Student: The target is a bacterial polymerase beta nucleotidyltransferase domain-containing protein: MINKQFSIKKLSKILEQIVEIDFALIFGSAQKGEVTGFSDIDIAVYLNTSITTGLLLKIVEKVENHTHCRCDVCILNSASEILRFEALKGKLLFARENKIDDYALFYSLTCREYEDKITWMKKQLSYRGYS

The starting design is a 70-residue minibinder: NREFSEERREEIREALAQLAASVIEKYAKEGTEESRERIAQLREFYEAILRGPLTEESVVRFVRFVVRLQ

Predicted starting complex, target first:
Amino acid sequence: MINKQFSIKKLSKILEQIVEIDFALIFGSAQKGEVTGFSDIDIAVYLNTSITTGLLLKIVEKVENHTHCRCDVCILNSASEILRFEALKGKLLFARENKIDDYALFYSLTCREYEDKITWMKKQLSYRGYS
Amino acid sequence: NREFSEERREEIREALAQLAASVIEKYAKEGTEESRERIAQLREFYEAILRGPLTEESVVRFVRFVVRLQ
């Protein structure tokens, strides 16, 4: 198995230069700065503007140029509750100083929505109880 | 606010612990007296989260505290 390593600190600084990003996370198997096999690097971003093809390509290019690994980008603004919670379990790369309260509210709301979604799903799949 | 269910509380506490752990790693690397005090404050806050009700408001307070330390 081939392992590639990259600097999380440098990745954070690279992404922080993209002014459209309020906060960003790395999640999934690469969150500690190592890619095993041919896994993608999962990056989540919360944008202060609408996503465009140009912005998406800019994010992907900067990550792939630094890491030499394929990048998957999750746009937190429109992601499902399940995917948002998965991203939060990763590593926060940065949150801009004036967006820290926004991130904390986003985090808590995601936890609430995740619980409500799981509860709803269990009700749809169970005849007798929830777990 | 309404408390999170027992099953989600475990998942949310794990996520909060991971968030805190990355800050603790940063301050441990610095090795200053101030950094050790920050780690102690974070640990006390996390322990309070473990003992008390886990609600939307308690999550907001903890996350804000941790992220401001970054």

Where do they meet?

Tutor: The site is mostly helical. The target offers nonpolar surface at Phe85, Ile100, Tyr103, Ala104, Tyr107, Cys111 and Tyr114, among charged residues such as Asp101, Arg112, Glu115 and Lys122. The binder covers it with its opening loop and first and third helices. All structures and binding outcomes here come from computation, not experiment.

Student: What does F4V, in the binder's opening loop, do in round one?

Tutor: It is predicted to bind far worse than the start. Binder Phe4 lies against the target's Cys111, Arg112 and Glu115, whereas valine only grazes Glu115. The smaller side chain probably cannot span the surface that the ring covers. The start remains the working design.

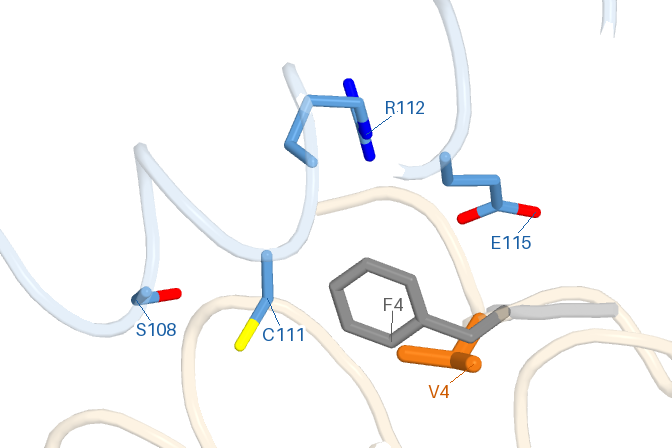
F4V beside target Ser108, Cys111, Arg112 and Glu115, with the old side chain gray, the new one orange and target residues blue. Dashes in these pictures mark polar contacts in a single prediction; a bond that most other predictions lack is treated as absent in the text.

Student: And R8V, in the first helix?

Tutor: That scores above the start and becomes the working design. Valine keeps the arginine's packing against target Tyr114 and Glu115 and adds Ile118. It also removes a positive charge near target Lys122, so relief from repulsion is a plausible contributor.

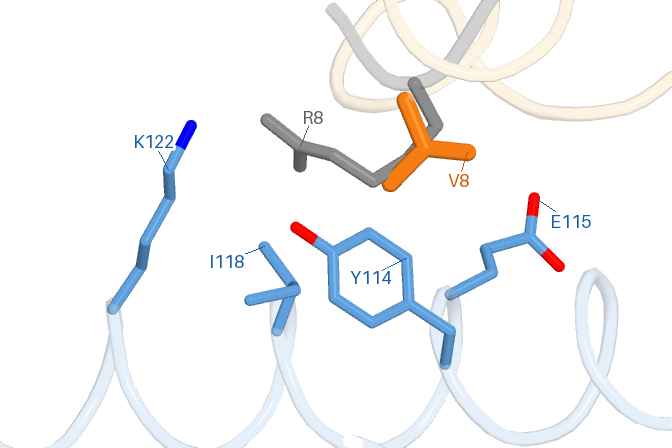
R8V with target Tyr114, Glu115, Ile118 and Lys122.

Student: Round three tries S5L in the opening loop. How does it fare?

Tutor: It is a far poorer predicted binder. Binder Ser5 hydrogen-bonds to target Glu115 through both backbone and side chain, while leucine, lacking a hydroxyl, only rests against it. Binder Arg2 also leaves target Arg112 and binder Phe4 finds new neighbors, suggesting that the loop shifts. Serine stays.

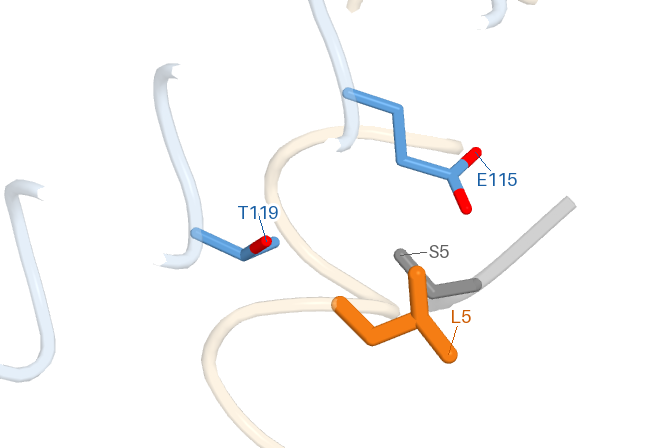
S5L with target Glu115 and Thr119.

Student: What about R68K, near the end of the third helix?

Tutor: The prediction is about the same, so arginine is kept. Lysine still meets target Ile100 but loses the salt bridge to target Asp101. That bridge seems to add little, as is common where water competes for the charges.

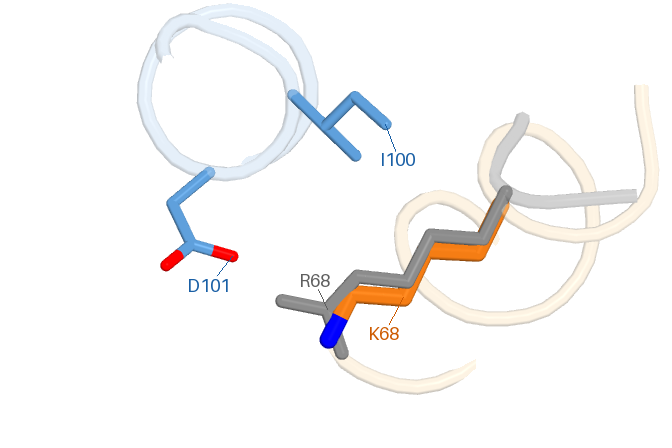
R68K with target Ile100 and Asp101.

Student: Round five combines E3P/E56Q/V60Y. What happens?

Tutor: It is predicted to bind better, and all three join R8V in the working design. In the binder's third helix, Gln56 gives up a salt bridge to target Arg112 and a backbone hydrogen bond to target Ser108, yet lies against both. Binder Tyr60 sets a broader side chain on target Ala104 and Leu105. Binder Pro3 has little contact but might stiffen the loop. Any of them could account for the gain.

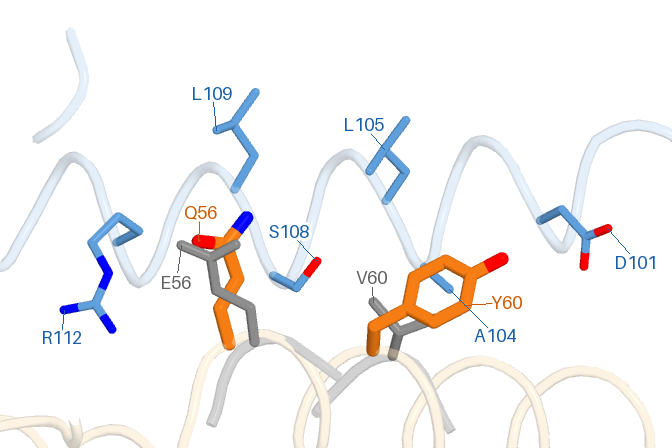
V60Y and E56Q with target Asp101, Ala104, Leu105, Ser108, Leu109 and Arg112.

Student: How does N1S/Q18N/R68K compare with that?

Tutor: It scores about level and is not adopted. Binder position 1 only brushes target Arg112 either way. In the first helix, Gln18 skims target Gln31, Lys89 and Gly90, and the shorter asparagine skims just Lys89. Binder Lys68 again drops the bridge to target Asp101 at no evident cost.

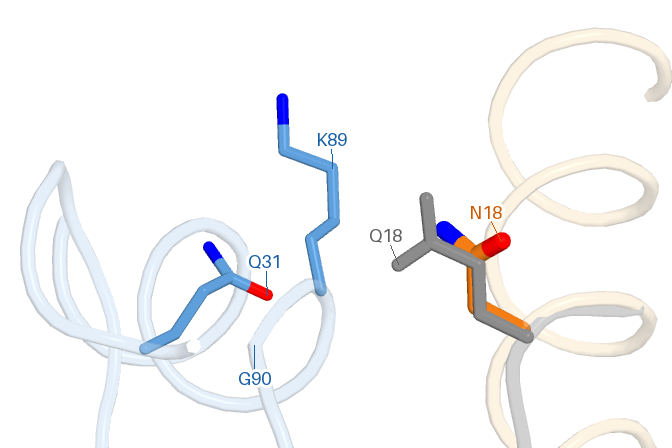
Q18N with target Gln31, Lys89 and Gly90.

Student: And R2P/K26M/K29E in round seven?

Tutor: Predicted binding hardly moves, and the working design stands. Binder Pro2 loses the arginine's salt bridge to target Asp116 but keeps the packing and backbone hydrogen bond with target Arg112. It also removes a like charge beside that residue, so the effects may cancel. Binder positions 26 and 29, in the first helix, make no lasting contact with the target.

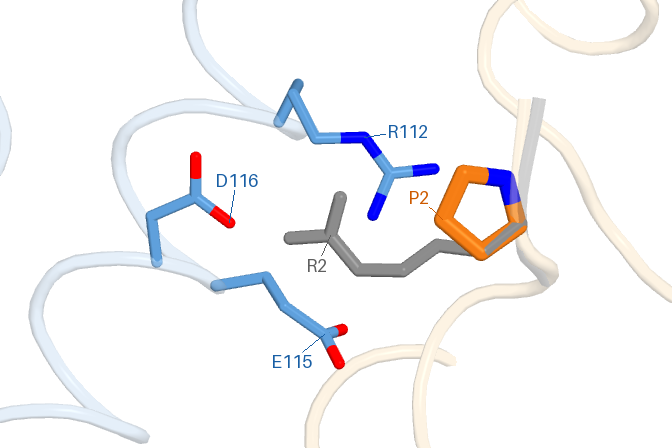
R2P with target Arg112, Glu115 and Asp116.

Student: What does Q18N do alone?

Tutor: It scores about the same and is left out. The faint contacts with target Gln31 and Gly90 disappear while that with Lys89 remains, which fits a position on the rim of the interface.

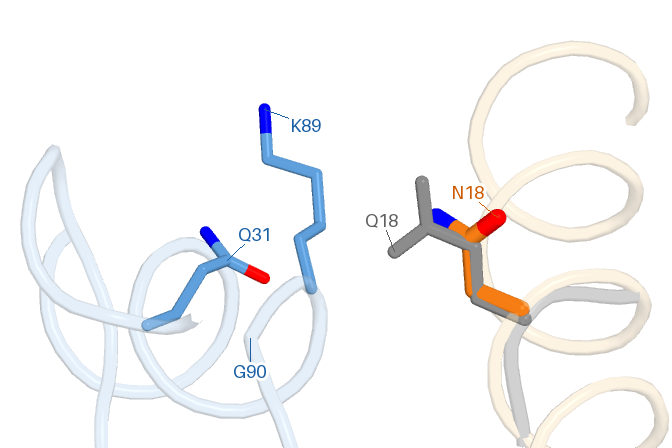
Q18N on its own, with target Gln31, Lys89 and Gly90.

Student: Round nine is S5L/V67A/R68K. What is the result?

Tutor: It scores below the working design. Binder Leu5 loses the side-chain hydrogen bond to target Glu115, and Lys68 loses the bridge to target Asp101. In the third helix, Ala67 still meets target Ile100 and Tyr103 but falls short of Leu92. Since R68K alone changes little, the other two mutations are likelier causes.

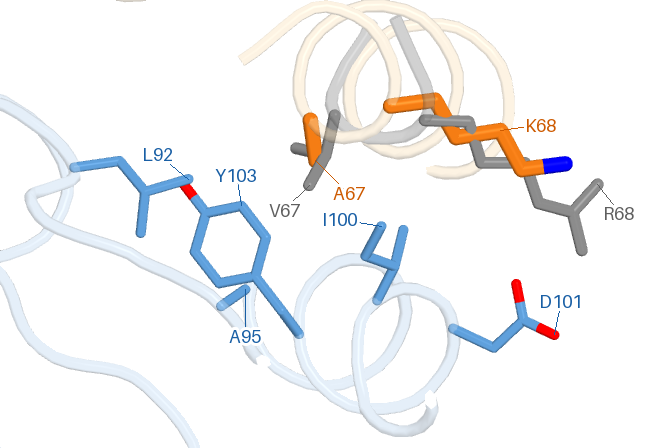
V67A and R68K with target Leu92, Ala95, Ile100, Asp101 and Tyr103.

Student: And S5L by itself, on the present working design?

Tutor: It is predicted to bind worse, though less drastically than in round three. This time the backbone hydrogen bond to target Glu115 survives, but the hydroxyl's bond is again missing, and binder Gln56 comes off target Arg112. Leucine's packing apparently cannot replace that polar contact. S5L could thus explain round nine without V67A.

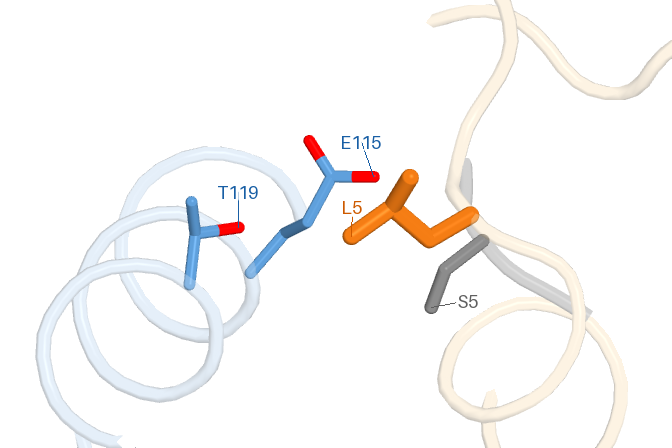
S5L beside target Glu115 and Thr119.

Student: What comes of F4D/S22Y/V63W?

Tutor: It scores far below the working design. The binder cannot be placed reliably, so only the old contacts offer clues. Aspartate replaces the ring of binder Phe4 with a negative charge near target Glu115. Tryptophan may be too bulky where binder Val63 fits against target Tyr103, Ala104 and Tyr107. Binder Ser22 has only a glancing contact with target Lys91 to lose. The effects cannot be separated.

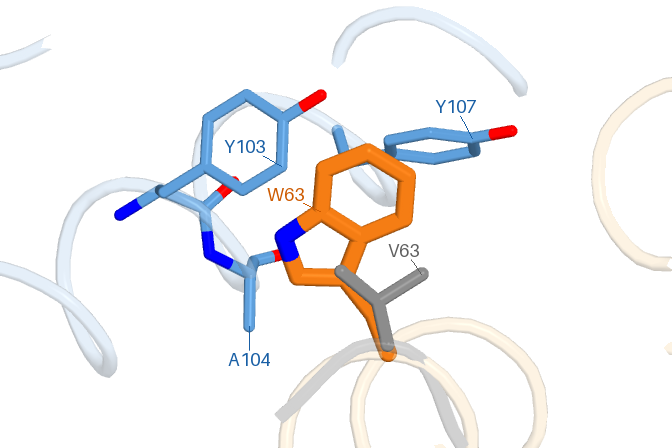
V63W laid onto the earlier design's pose, with target Tyr103, Ala104 and Tyr107.

Student: How about S5Y/I12A/L16K in round twelve?

Tutor: That is a much poorer predicted binder. In the first helix, Ile12 sits against target Phe85 and Cys111, and Leu16 against target Tyr107; alanine and lysine keep only faint contacts. Binder Tyr5 reaches target Thr119 but lacks serine's side-chain bond to Glu115, and binder Glu11 loses its hold on target Tyr114. Thinner nonpolar packing probably contributes alongside the lost hydrogen bonds.

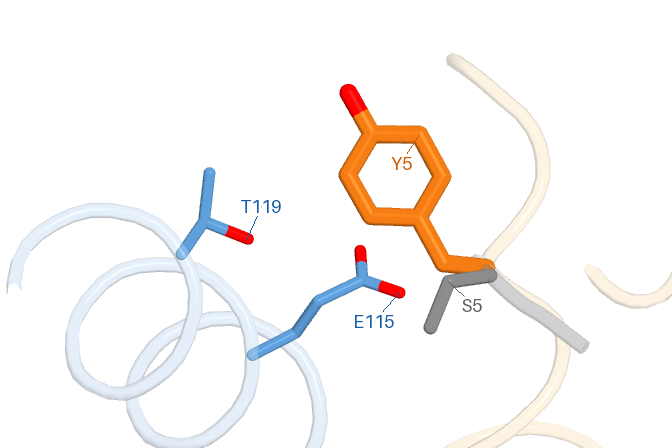
S5Y with target Glu115 and Thr119.

Student: And L16P/Q56E/Y60Q?

Tutor: It is predicted to bind far worse. Binder Glu56 regains the salt bridge to target Arg112, Gln60 still meets target Ala104 and Leu105, and Pro16 still meets target Tyr107, so these contacts explain little. Proline lacks the backbone NH that a helix relies on and may distort the first helix. Losing the ring at binder position 60 could also matter.

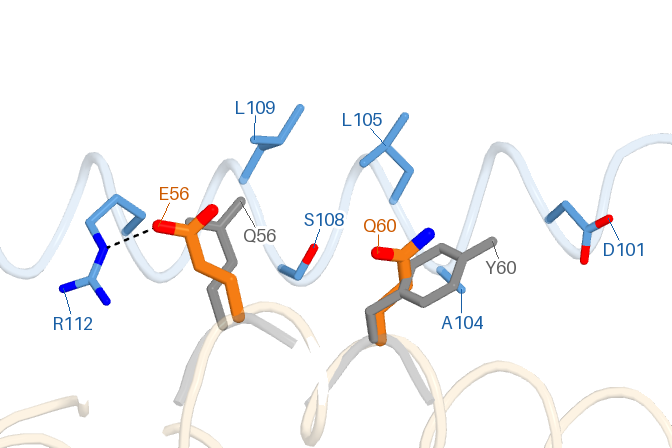
Y60Q and Q56E with target Asp101, Ala104, Leu105, Ser108, Leu109 and Arg112.

Student: Round fourteen tries R2P/F45L/V67A. Where does it land?

Tutor: It scores below the working design. Binder Pro2 gives up the bridge to target Asp116, a loss tolerated in round seven, and binder Ala67 again fails to reach target Leu92. Binder position 45, in the second helix, has no persistent target contact but might affect the fold. V67A and F45L are both suspects, and neither is tested alone.

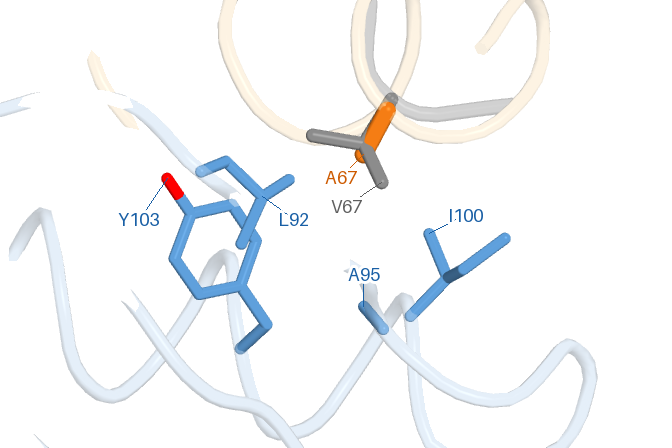
V67A with target Leu92, Ala95, Ile100 and Tyr103.

Student: What happens with P3T/F4W/I12A?

Tutor: Predicted binding is far worse. Binder Trp4 covers the same target residues as phenylalanine, but binder Thr3 has no stable contact and Arg2 parts from target Arg112. Binder Ala12 merely grazes target Phe85. Both a disturbed loop and a gap left by the isoleucine are plausible causes.

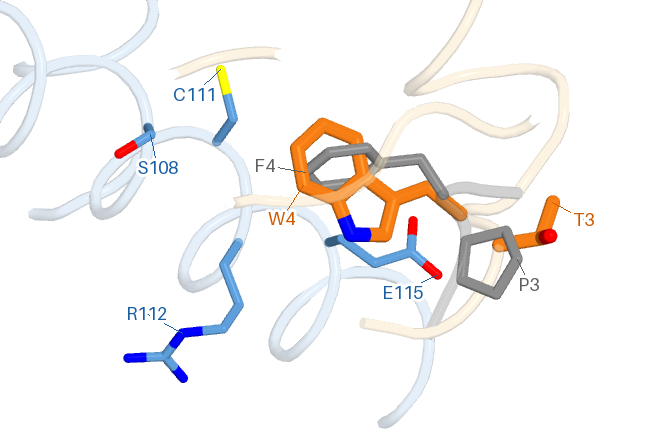
F4W and P3T with target Ser108, Cys111, Arg112 and Glu115.

Student: And I12T/L19K/Q70D?

Tutor: This scores far below the working design too. Binder Thr12, smaller and more polar than isoleucine, scarcely reaches target Phe85 and Cys111. Binder Lys19 gains hydrogen bonds to the backbone of target Leu88 and Gly90 and leans on Tyr107, while the binder's terminal Asp70 loses a slight touch on target Leu92. Every variant replacing binder Ile12 fares badly, which suggests it matters, although other mutations always accompany the change.

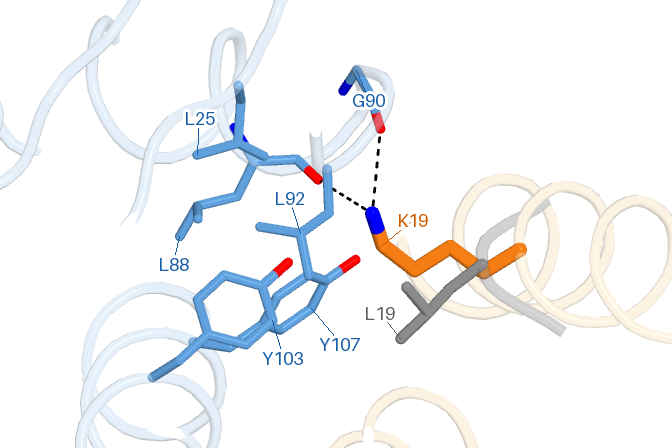
L19K with target Leu25, Leu88, Gly90, Leu92, Tyr103 and Tyr107.

Student: What does E7L/V8T/R64E do?

Tutor: It is a far poorer predicted binder, with no dependable placement on the target. Judging from the earlier pose, binder Leu7 would forfeit a salt bridge to target Lys122, Thr8 would bring a hydroxyl into the packing against target Tyr114, and Glu64 would put a negative charge near target Asp101. Any of these could contribute.

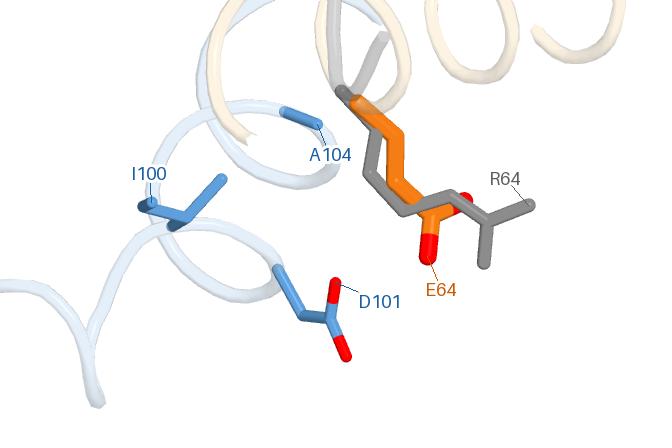
R64E laid onto the earlier design's pose, with target Ile100, Asp101 and Ala104.

Student: Which design comes out best overall?

Tutor: The working design from round five, carrying E3P/R8V/E56Q/V60Y. It is predicted to bind far better than the start, with a confidently modelled interface. Its sequence is: NRPFSEEVREEIREALAQLAASVIEKYAKEGTEESRERIAQLREFYEAILRGPLTQESVYRFVRFVVRLQ

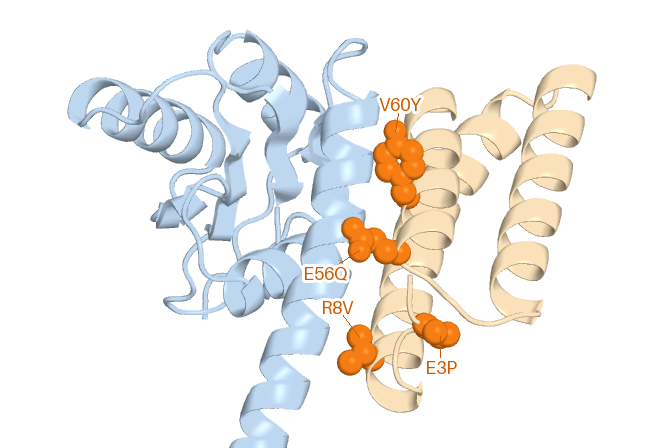
The whole final complex, with the target pale blue, the binder pale orange and the side chains that differ from the start as orange spheres.

Student: So what does this target want from a binder?

Tutor: The predictions favor nonpolar packing with a few well-placed polar groups. Single mutations give the clearest evidence: a large ring at binder position 4 over target Cys111 and Arg112, serine at 5 to bond with target Glu115, and valine rather than arginine at 8, near target Tyr114 and Lys122.

Combined mutations suggest, less firmly, keeping binder Ile12 against target Phe85 and Cys111, Leu16 against target Tyr107, and Val63 and Val67 around target Tyr103. The binder's Pro3, Gln56 and Tyr60 are favored as a set. Its positions 1, 2, 18, 26, 29 and 68 tolerate the substitutions tried in at least one setting.

The predictions argue against shrinking the binder's nonpolar anchors or putting a bulky residue at position 5, and more tentatively against proline within the first helix or an acidic side chain near target Asp101.